Mutating a minibinder against a DUF3093 protein

The target is a DUF3093 domain-containing protein from Propionibacteriales.

Target sequence: MSQGQSEAPDQPETRSGPEQQRADRQSYAERLTAPLSWWLIAGFFLATFWLAMGFYLGWLQGLAGTAVLGGLAAWVLIDYGSVRVAAGPDGLRAGRARIEWQWVSGVTALDAAATRDRQRVKADARAYLLLRSYLKRAVEVTIDDPADPHPYWLVSCRRPDELARVAQGYLGKRRQ

Starting binder sequence: MSLEEARAFRAFLIAYITTHLGMHLYLSRRKGYPPPGAAIVSGIAHAFHTYLLAKVEEEEEELEEEEREREEAQ

Folding the sequences together gives this model.
Amino acid sequence: MSQGQSEAPDQPETRSGPEQQRADRQSYAERLTAPLSWWLIAGFFLATFWLAMGFYLGWLQGLAGTAVLGGLAAWVLIDYGSVRVAAGPDGLRAGRARIEWQWVSGVTALDAAATRDRQRVKADARAYLLLRSYLKRAVEVTIDDPADPHPYWLVSCRRPDELARVAQGYLGKRRQ
Amino acid sequence: MSLEEARAFRAFLIAYITTHLGMHLYLSRRKGYPPPGAAIVSGIAHAFHTYLLAKVEEEEEELEEEEREREEAQ
């Protein structure tokens, strides 16, 4: 047995395999990017604008105006879809909101029907909602912090089961 | 759709429809006639944009009513 490898490292050896896969499962990160369908709708607006102006002004002039509008549209779609949802050792992040695991009492993955019901059935206007209409599922984050004005967070994500599993791992470690 | 998304998209649609229609009318008047391709493309696009605006206004009104009901319950 080689005790020298286990006794020495200030910087653990990087491995591909079970330890890397375990480390990947110990964190979650996602940007809530806009789906292809929203880009196609924007493309339709831009294409019809370009065609209409091309018949009037000329195809190069129409292209120039369409490029300006396309740049603005892309900027809006990218900016809107750049919101991060992450769970890691330091806590949970939903956009600009951050919370440490000591203040989180639970994270529950919701299916699409439960997500719709939770938003409608919850009458508390103080909940922190980070929702994207193009994402049908979410996690509910229950807060155990009297200083936080939100009784819970409802956060859209693409892989709510994975996010909840990662969060529950950190909540379990907190109890140790 | 969030209320913020609905309000932003509604504002965008109103601005886009108004600008597109105004530009089409102005340019067709200067040319003396609308080119058939421009009229067809603009007509189809306008119908779709108007449909989207109606749906967004309907959803926005539902979201505002839900918010009002939540406030009254408190």
């Amino acid at each position: 047995m080689s005790q020298g490898q286990s006794e020495a490292p200030d910087q653990p050896e990087t491995r591909s395999g079970p330890e890397q896969q375990r480390a990947d499962r110990q964190s979650y990160a996602e940007r809530l990017t806009a789906p292809l369908s929203w880009w196609l709708i924007a493309g339709f607006f831009l294409a019809t604008f370009w065609l209409a102006m091309g018949f009037y002004l000329g195809w190069l002039q129409g292209l120039a105006g369409t490029a300006v509008l396309g740049g603005l549209a892309a900027w809006v779609l990218i900016d809107y879809g750049s919101v991060r949802v992450a769970a890691g050792p330091d806590g949970l992040r939903a956009g600009r909101a951050r919370i440490e695991w000591q203040w989180v009492s639970g994270v529950t993955a919701l299916d699409a029907a439960a997500t719709r019901d939770r938003q409608r059935v919850k009458a508390d206007a103080r909940a922190y909602l980070l929702l994207r209409s193009y994402l049908k599922r979410a996690v509910e984050v229950t807060i155990d912090d009297p200083a936080d004005p939100h009784p819970y967070w409802l956060v859209s994500c693409r892989r709510p089961d994975e996010l909840a599993r990662v969060a529950q791992g950190y909540l379990g470690k907190r109890r140790q | 759709m969030s209320l913020e998304e609905a309000r932003a998209f509604r504002a965008f649609l109103i601005a886009y429809i108004t600008t597109h229609l105004g530009m089409h009318l102005y340019l067709s008047r200067r040319k003396g006639y609308p080119p058939p391709g421009a009229a067809i493309v603009s007509g189809i696009a306008h119908a779709f944009h108007t449909y989207l605006l109606a749906k967004v206004e309907e959803e926005e009104e539902e979201l505002e009513e839900e918010e009002r009901e939540r406030e009254e319950a408190q």

Every structure and binding effect here is a computed prediction, with no laboratory measurement behind it.

We begin with L13F+L27I+P35A. Binder L13 rests on target F45, L27 on target M53, Y56 and L57, and loop residue P35 on target F55 and Y56. Is the predicted binding better or worse than that of the parent sequence, our best so far? Much worse. The mutant has no reliable placement on the target. All three replacements are nonpolar, so shape may be the trouble, but we cannot single one out.

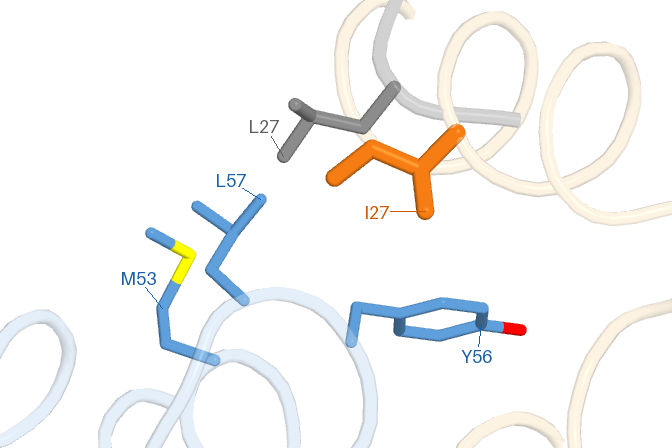
L27I beside target M53, Y56 and L57, with the old side chain gray, the new one orange and target residues blue. Each close-up shows one of several predicted models, with close polar atoms joined by dashes; some don't hold up in repeat predictions, and the text doesn't count them.

Weaker or stronger: the binder with G37P+A38N? In its second helix, G37 grazes target F55, while A38 sits against target F55 and Y56. Weaker, says the prediction, and the binding position becomes uncertain. Asparagine may be too large and polar beside those rings, or proline may disturb the helix.

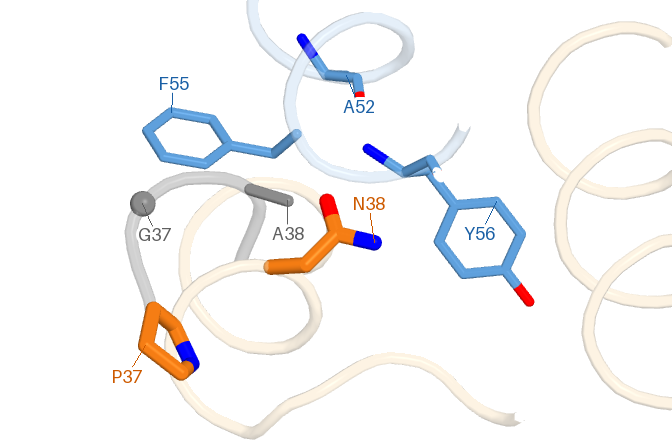
A38N and G37P near target A52, F55 and Y56.

F9, in the binder's first helix, has no lasting contact with the target. What consequence does F9L have? Predicted binding weakens, and no dependable arrangement of the complex emerges. The contacts do not explain why.

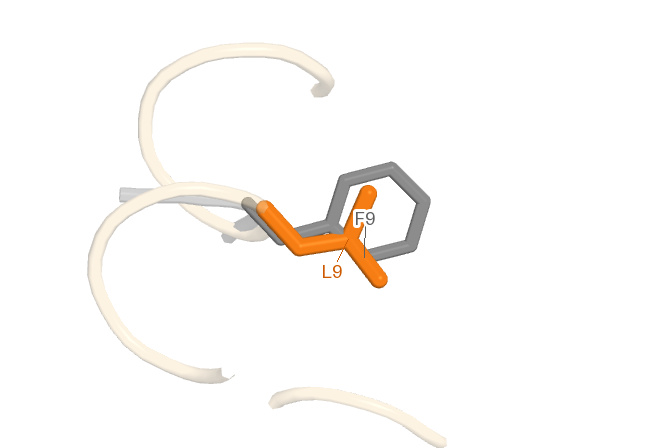
F9L, with no target residue close enough to draw.

Binder P34 lies in the loop between the helices, just brushing target Y56. Tell me, does the P34M mutant hold the target more or less tightly than the parent sequence? More tightly, in the prediction, so we carry the mutation forward. Methionine also only brushes Y56. A more flexible loop might help, but no new contact accounts for the gain.

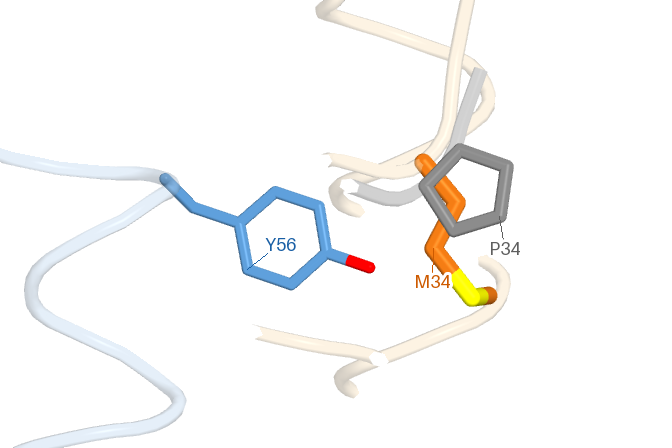
P34M next to target Y56.

Binder Y16 leans on target F45 from the first helix. Weaker or stronger with Y16I? The modelled binding is weaker. Isoleucine still reaches F45, and binder K31 gains a hydrogen bond to the backbone of target Y56, but binder L13, F48 and L52 all lose F45. Removing the large ring seems to loosen the packing around it.

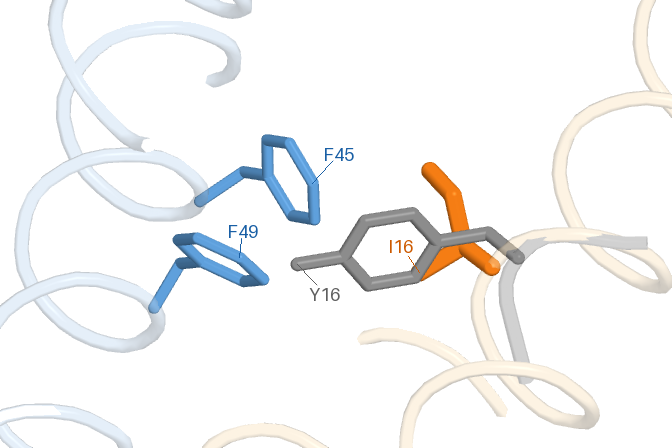
Y16I with target F45 and F49.

What does L27Q+E67V do to binding? Binder L27 nestles against target M53, Y56 and L57, while E67, late in the second helix, holds no regular contact. Predicted binding falls sharply, and the binder finds no convincing position. A polar amide on that greasy patch is a plausible cause, though E67V could contribute.

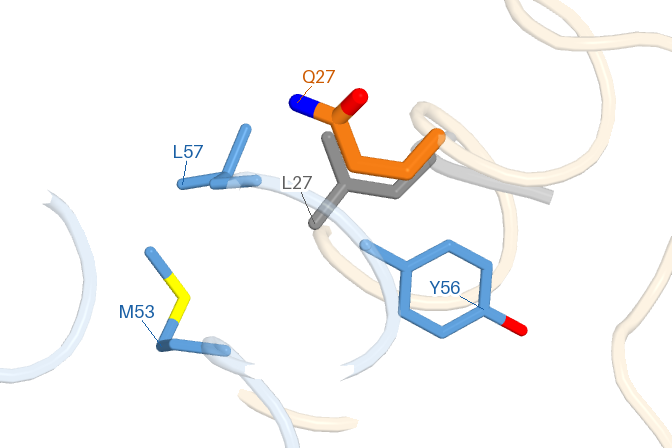
L27Q facing target M53, Y56 and L57.

Now take L27R alone, replacing the same leucine against target M53, Y56 and L57. Better or worse? Far worse by prediction, with no trustworthy complex. Here the mutation is isolated, and the likely reason is that burying a charge among nonpolar side chains costs it water without offering a partner.

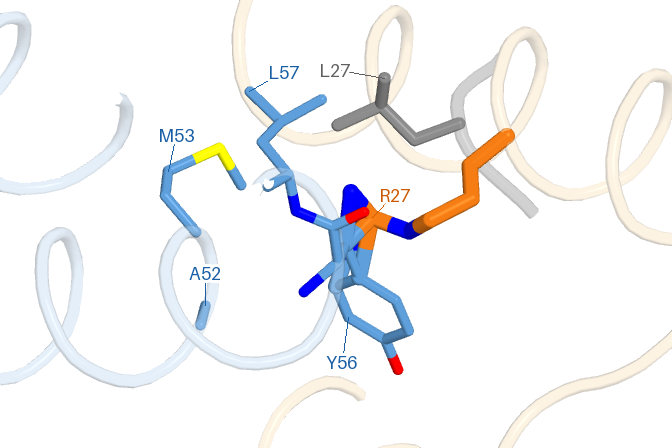
L27R among target A52, M53, Y56 and L57.

Consider Y16W+V41R+F48L. Binder Y16 touches target F45, V41 touches target T48, L51 and A52, and F48 touches target F44 and F45. Weaker or stronger? Much weaker, as computed, and the model cannot settle on a placement. Arginine looks ill suited to valine's snug, largely nonpolar site, but both aromatic positions change size too, so the cause stays open.

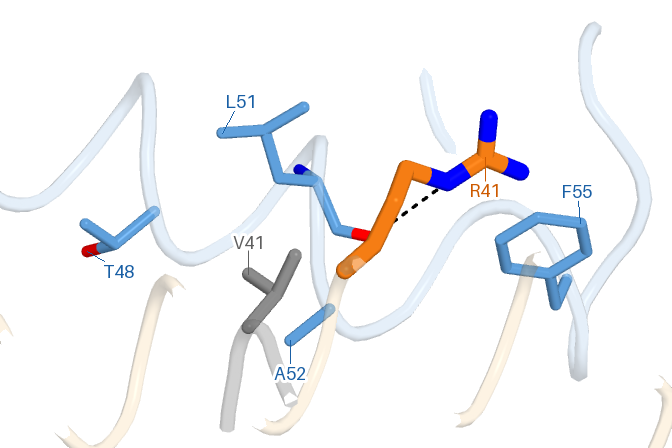
V41R beside target T48, L51, A52 and F55.

What follows from S2P+L27M+R29Y? Near the binder's N-terminus, S2 skims target S133. L27 covers target M53, Y56 and L57, and R29 has no persistent contact. Predicted binding strengthens, and we carry all three forward. P2 now lies against target L131 and S133, and binder E5 reaches target W38. M27 keeps Y56 and L57 but not M53, Y29 stays clear, and binder M23 loses target F49. Better seating of the N-terminus may be responsible, though no mutation is tested separately.

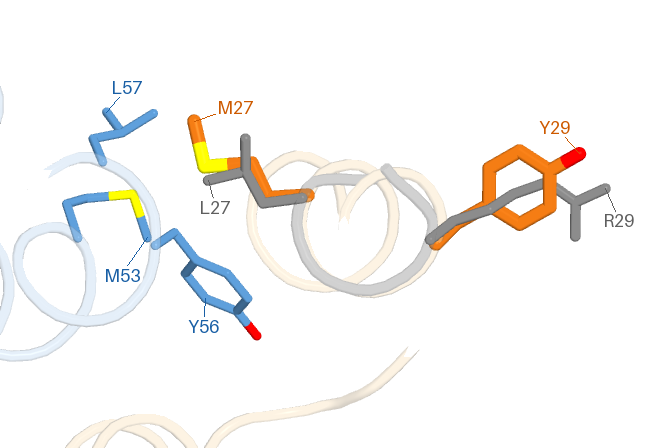
L27M and R29Y, with target M53, Y56 and L57.

Next comes Y16I+H49F, where both original binder residues touch target F45 from different helices. Is this mutant better or worse than the parent sequence? It is predicted to be better, and we keep both. I16 retains F45, and the new phenylalanine spans target F44 and F45. Binder A8 gains target W38 and Y80, and F9 gains W38, while binder E5 loses Y80 and F12 loses F45. Since Y16I alone hurt earlier, the added ring may compensate for the removed one, although the parent sequence has also changed since then.

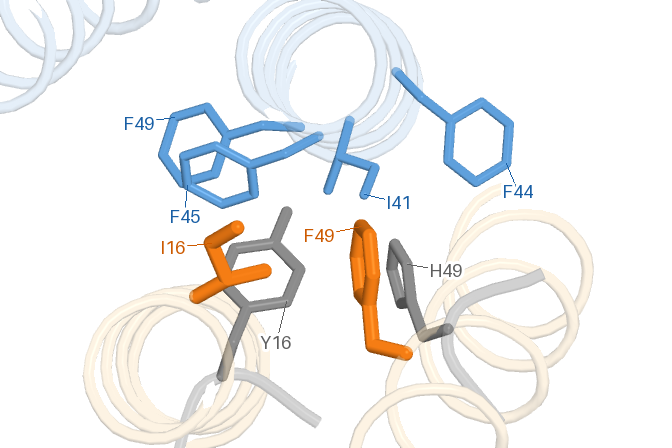
H49F and Y16I with target I41, F44, F45 and F49.

Weaker or stronger with M23G+M27L? In the current parent sequence, binder M23 meets target F49 and M53, and M27 meets target Y56 and L57. Far weaker, the calculation says. L27 regains M53, but G23 scarcely reaches it and gives up F49. Farther away, binder A8 loses target W38 and Y80, and F9 loses target I41, although binder E5 recovers its hydrogen bond to Y80 and V41 gains target A52. Leucine served at 27 before, so suspicion falls on glycine, which leaves a gap and tends to destabilize helices.

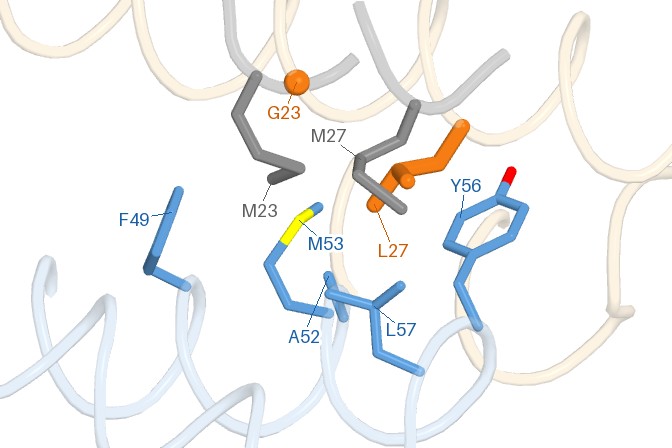
M27L and M23G near target F49, A52, M53, Y56 and L57.

Binder F9 now touches target W38 and I41, and E71, at the end of the second helix, touches target A125. What consequence does F9L+E71P have? Hardly any: predicted binding is about equal, and the parent sequence stands. L9 keeps W38 but not I41, P71 leaves the target, and binder F12 picks up target V76. Losses and gains may simply cancel.

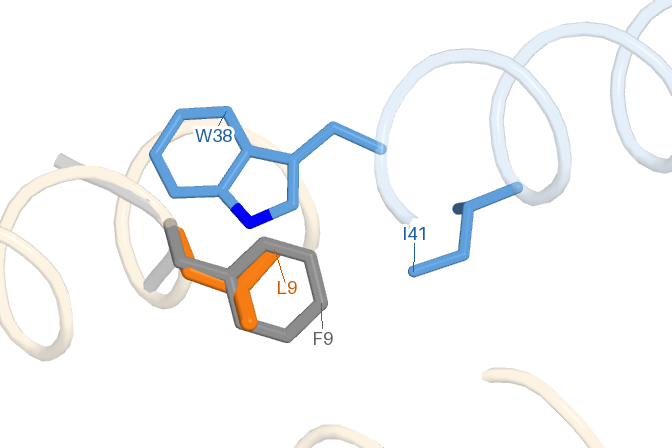
F9L beside target W38 and I41.

Try F9L+E71R, again replacing the binder's ring on target W38 and I41 and its glutamate on target A125. Better or worse? Better, as modelled, and both mutations stay. L9 again holds W38, and binder F12 reaches target V76. R71 only skims A125, but hydrogen bonds appear from binder E4 to target Y80 and from binder Q74 to the backbone of target A123. This mutant differs from the previous one only at 71, so arginine is favored over proline there, perhaps because it keeps the helix end in shape. Leucine at 9, harmful in the starting binder, is at least tolerated in this setting.

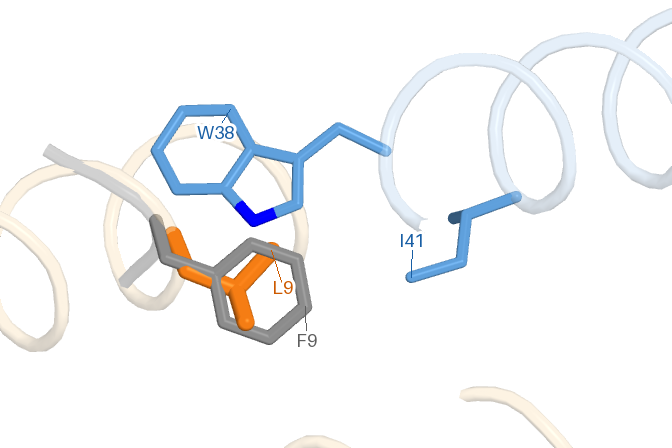
F9L with target W38 and I41.

Weaker or stronger with L9R, replacing the binder leucine that rests on target W38? Much weaker in the prediction, with no credible bound position. Arginine can stack on tryptophan, but this site seems to need a nonpolar side chain.

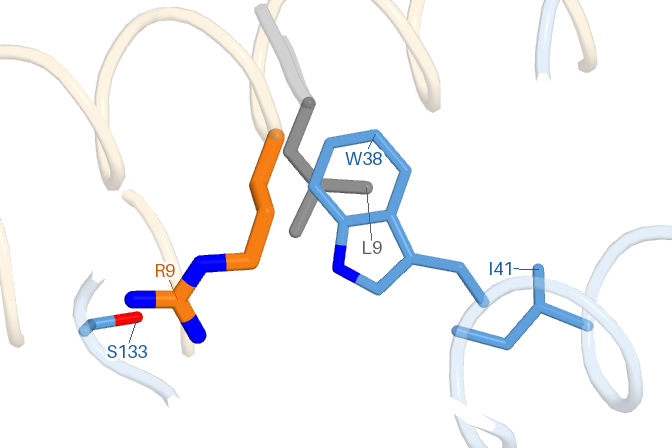
L9R near target W38, I41 and S133.

What does A8D+P35L do? Binder A8 tucks against target W38 and Y80, and P35 against target F55 and Y56. Predicted binding drops steeply, and the placement becomes unreliable. Aspartate may bury a charge beside the rings, while leucine may crowd or reshape the loop. Both mutants that replace P35 fare badly, but neither changes it alone.

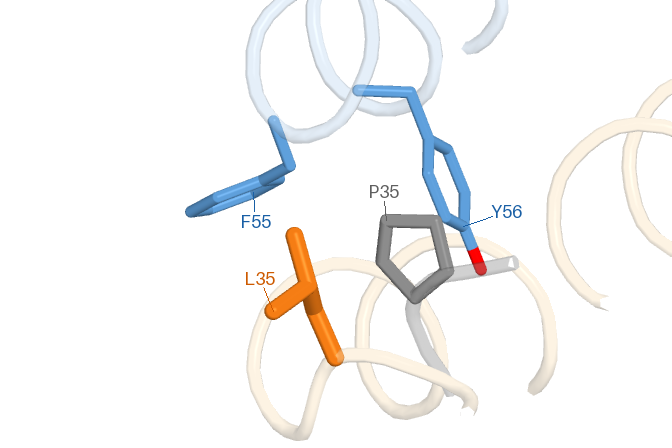
P35L against target F55 and Y56.

Take F48W+R70Y. Binder F48 touches target F44, while R70 touches target A123 and hydrogen-bonds to the backbone of target R120. Does the mutant gain or lose against the parent sequence? It loses, by prediction. W48 keeps F44, and Y70 lies along target A123 and D124, but the bond to R120 disappears. So do binder Q74's bond to A123 and binder H20's contact with target T48. The extra aromatic surface apparently cannot replace those interactions, though either mutation could be responsible.

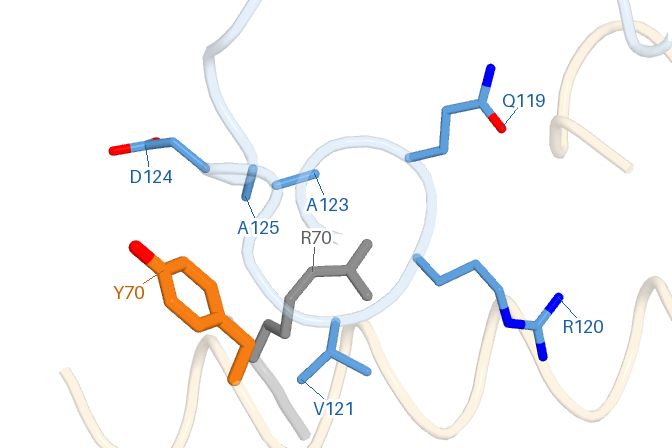
R70Y with target Q119, R120, V121, A123, D124 and A125.

The best design therefore carries S2P+F9L+Y16I+L27M+R29Y+P34M+H49F+E71R. It is predicted to bind far better than the starting binder, with a confidently modelled interface.

Final binder sequence: MPLEEARALRAFLIAIITTHLGMHLYMSYRKGYMPPGAAIVSGIAHAFFTYLLAKVEEEEEELEEEERERREAQ

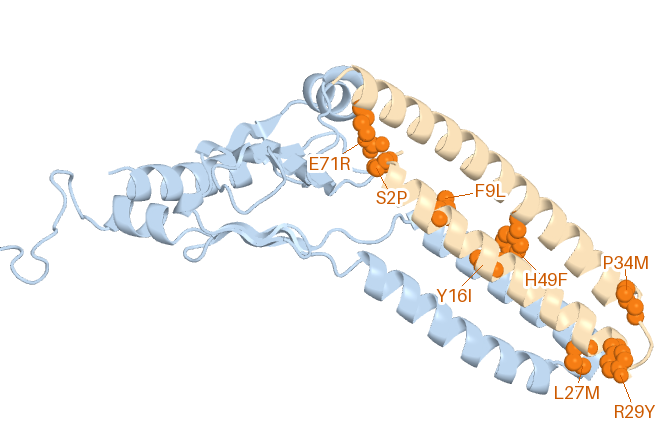
The final complex, with the target pale blue, the binder pale orange and side chains that differ from the start as orange spheres.

So what does this target want? The predictions favor broad nonpolar coverage of its helices. Binder M23 and M27 cover target F49, M53, Y56 and L57, with leucine also workable at 27, while compact P35 and A38 fit against target F55 and Y56. Binder I16, F48 and F49 gather around target F44 and F45, with isoleucine favored only in the company of that second phenylalanine. Binder V41 and A45 offer small side chains to target T48. Near the N-terminus, binder A8 and L9 meet target W38, F12 reaches target V76 and L77, and P2 lies along target L131 to S133.

Polar groups are favored where they have partners: binder E4 with target Y80, E5 with target S133, H20 with target T48, H24 with target Y56, and R70 and Q74 with the target backbone at R120, A123 and A125. The predictions argue most clearly against arginine at binder positions 9 and 27, and prefer arginine to proline at 71. More tentatively, since these mutations came with others, they discourage charged or polar residues at 8, 38 and 41, glycine at 23, and replacing P35 or R70.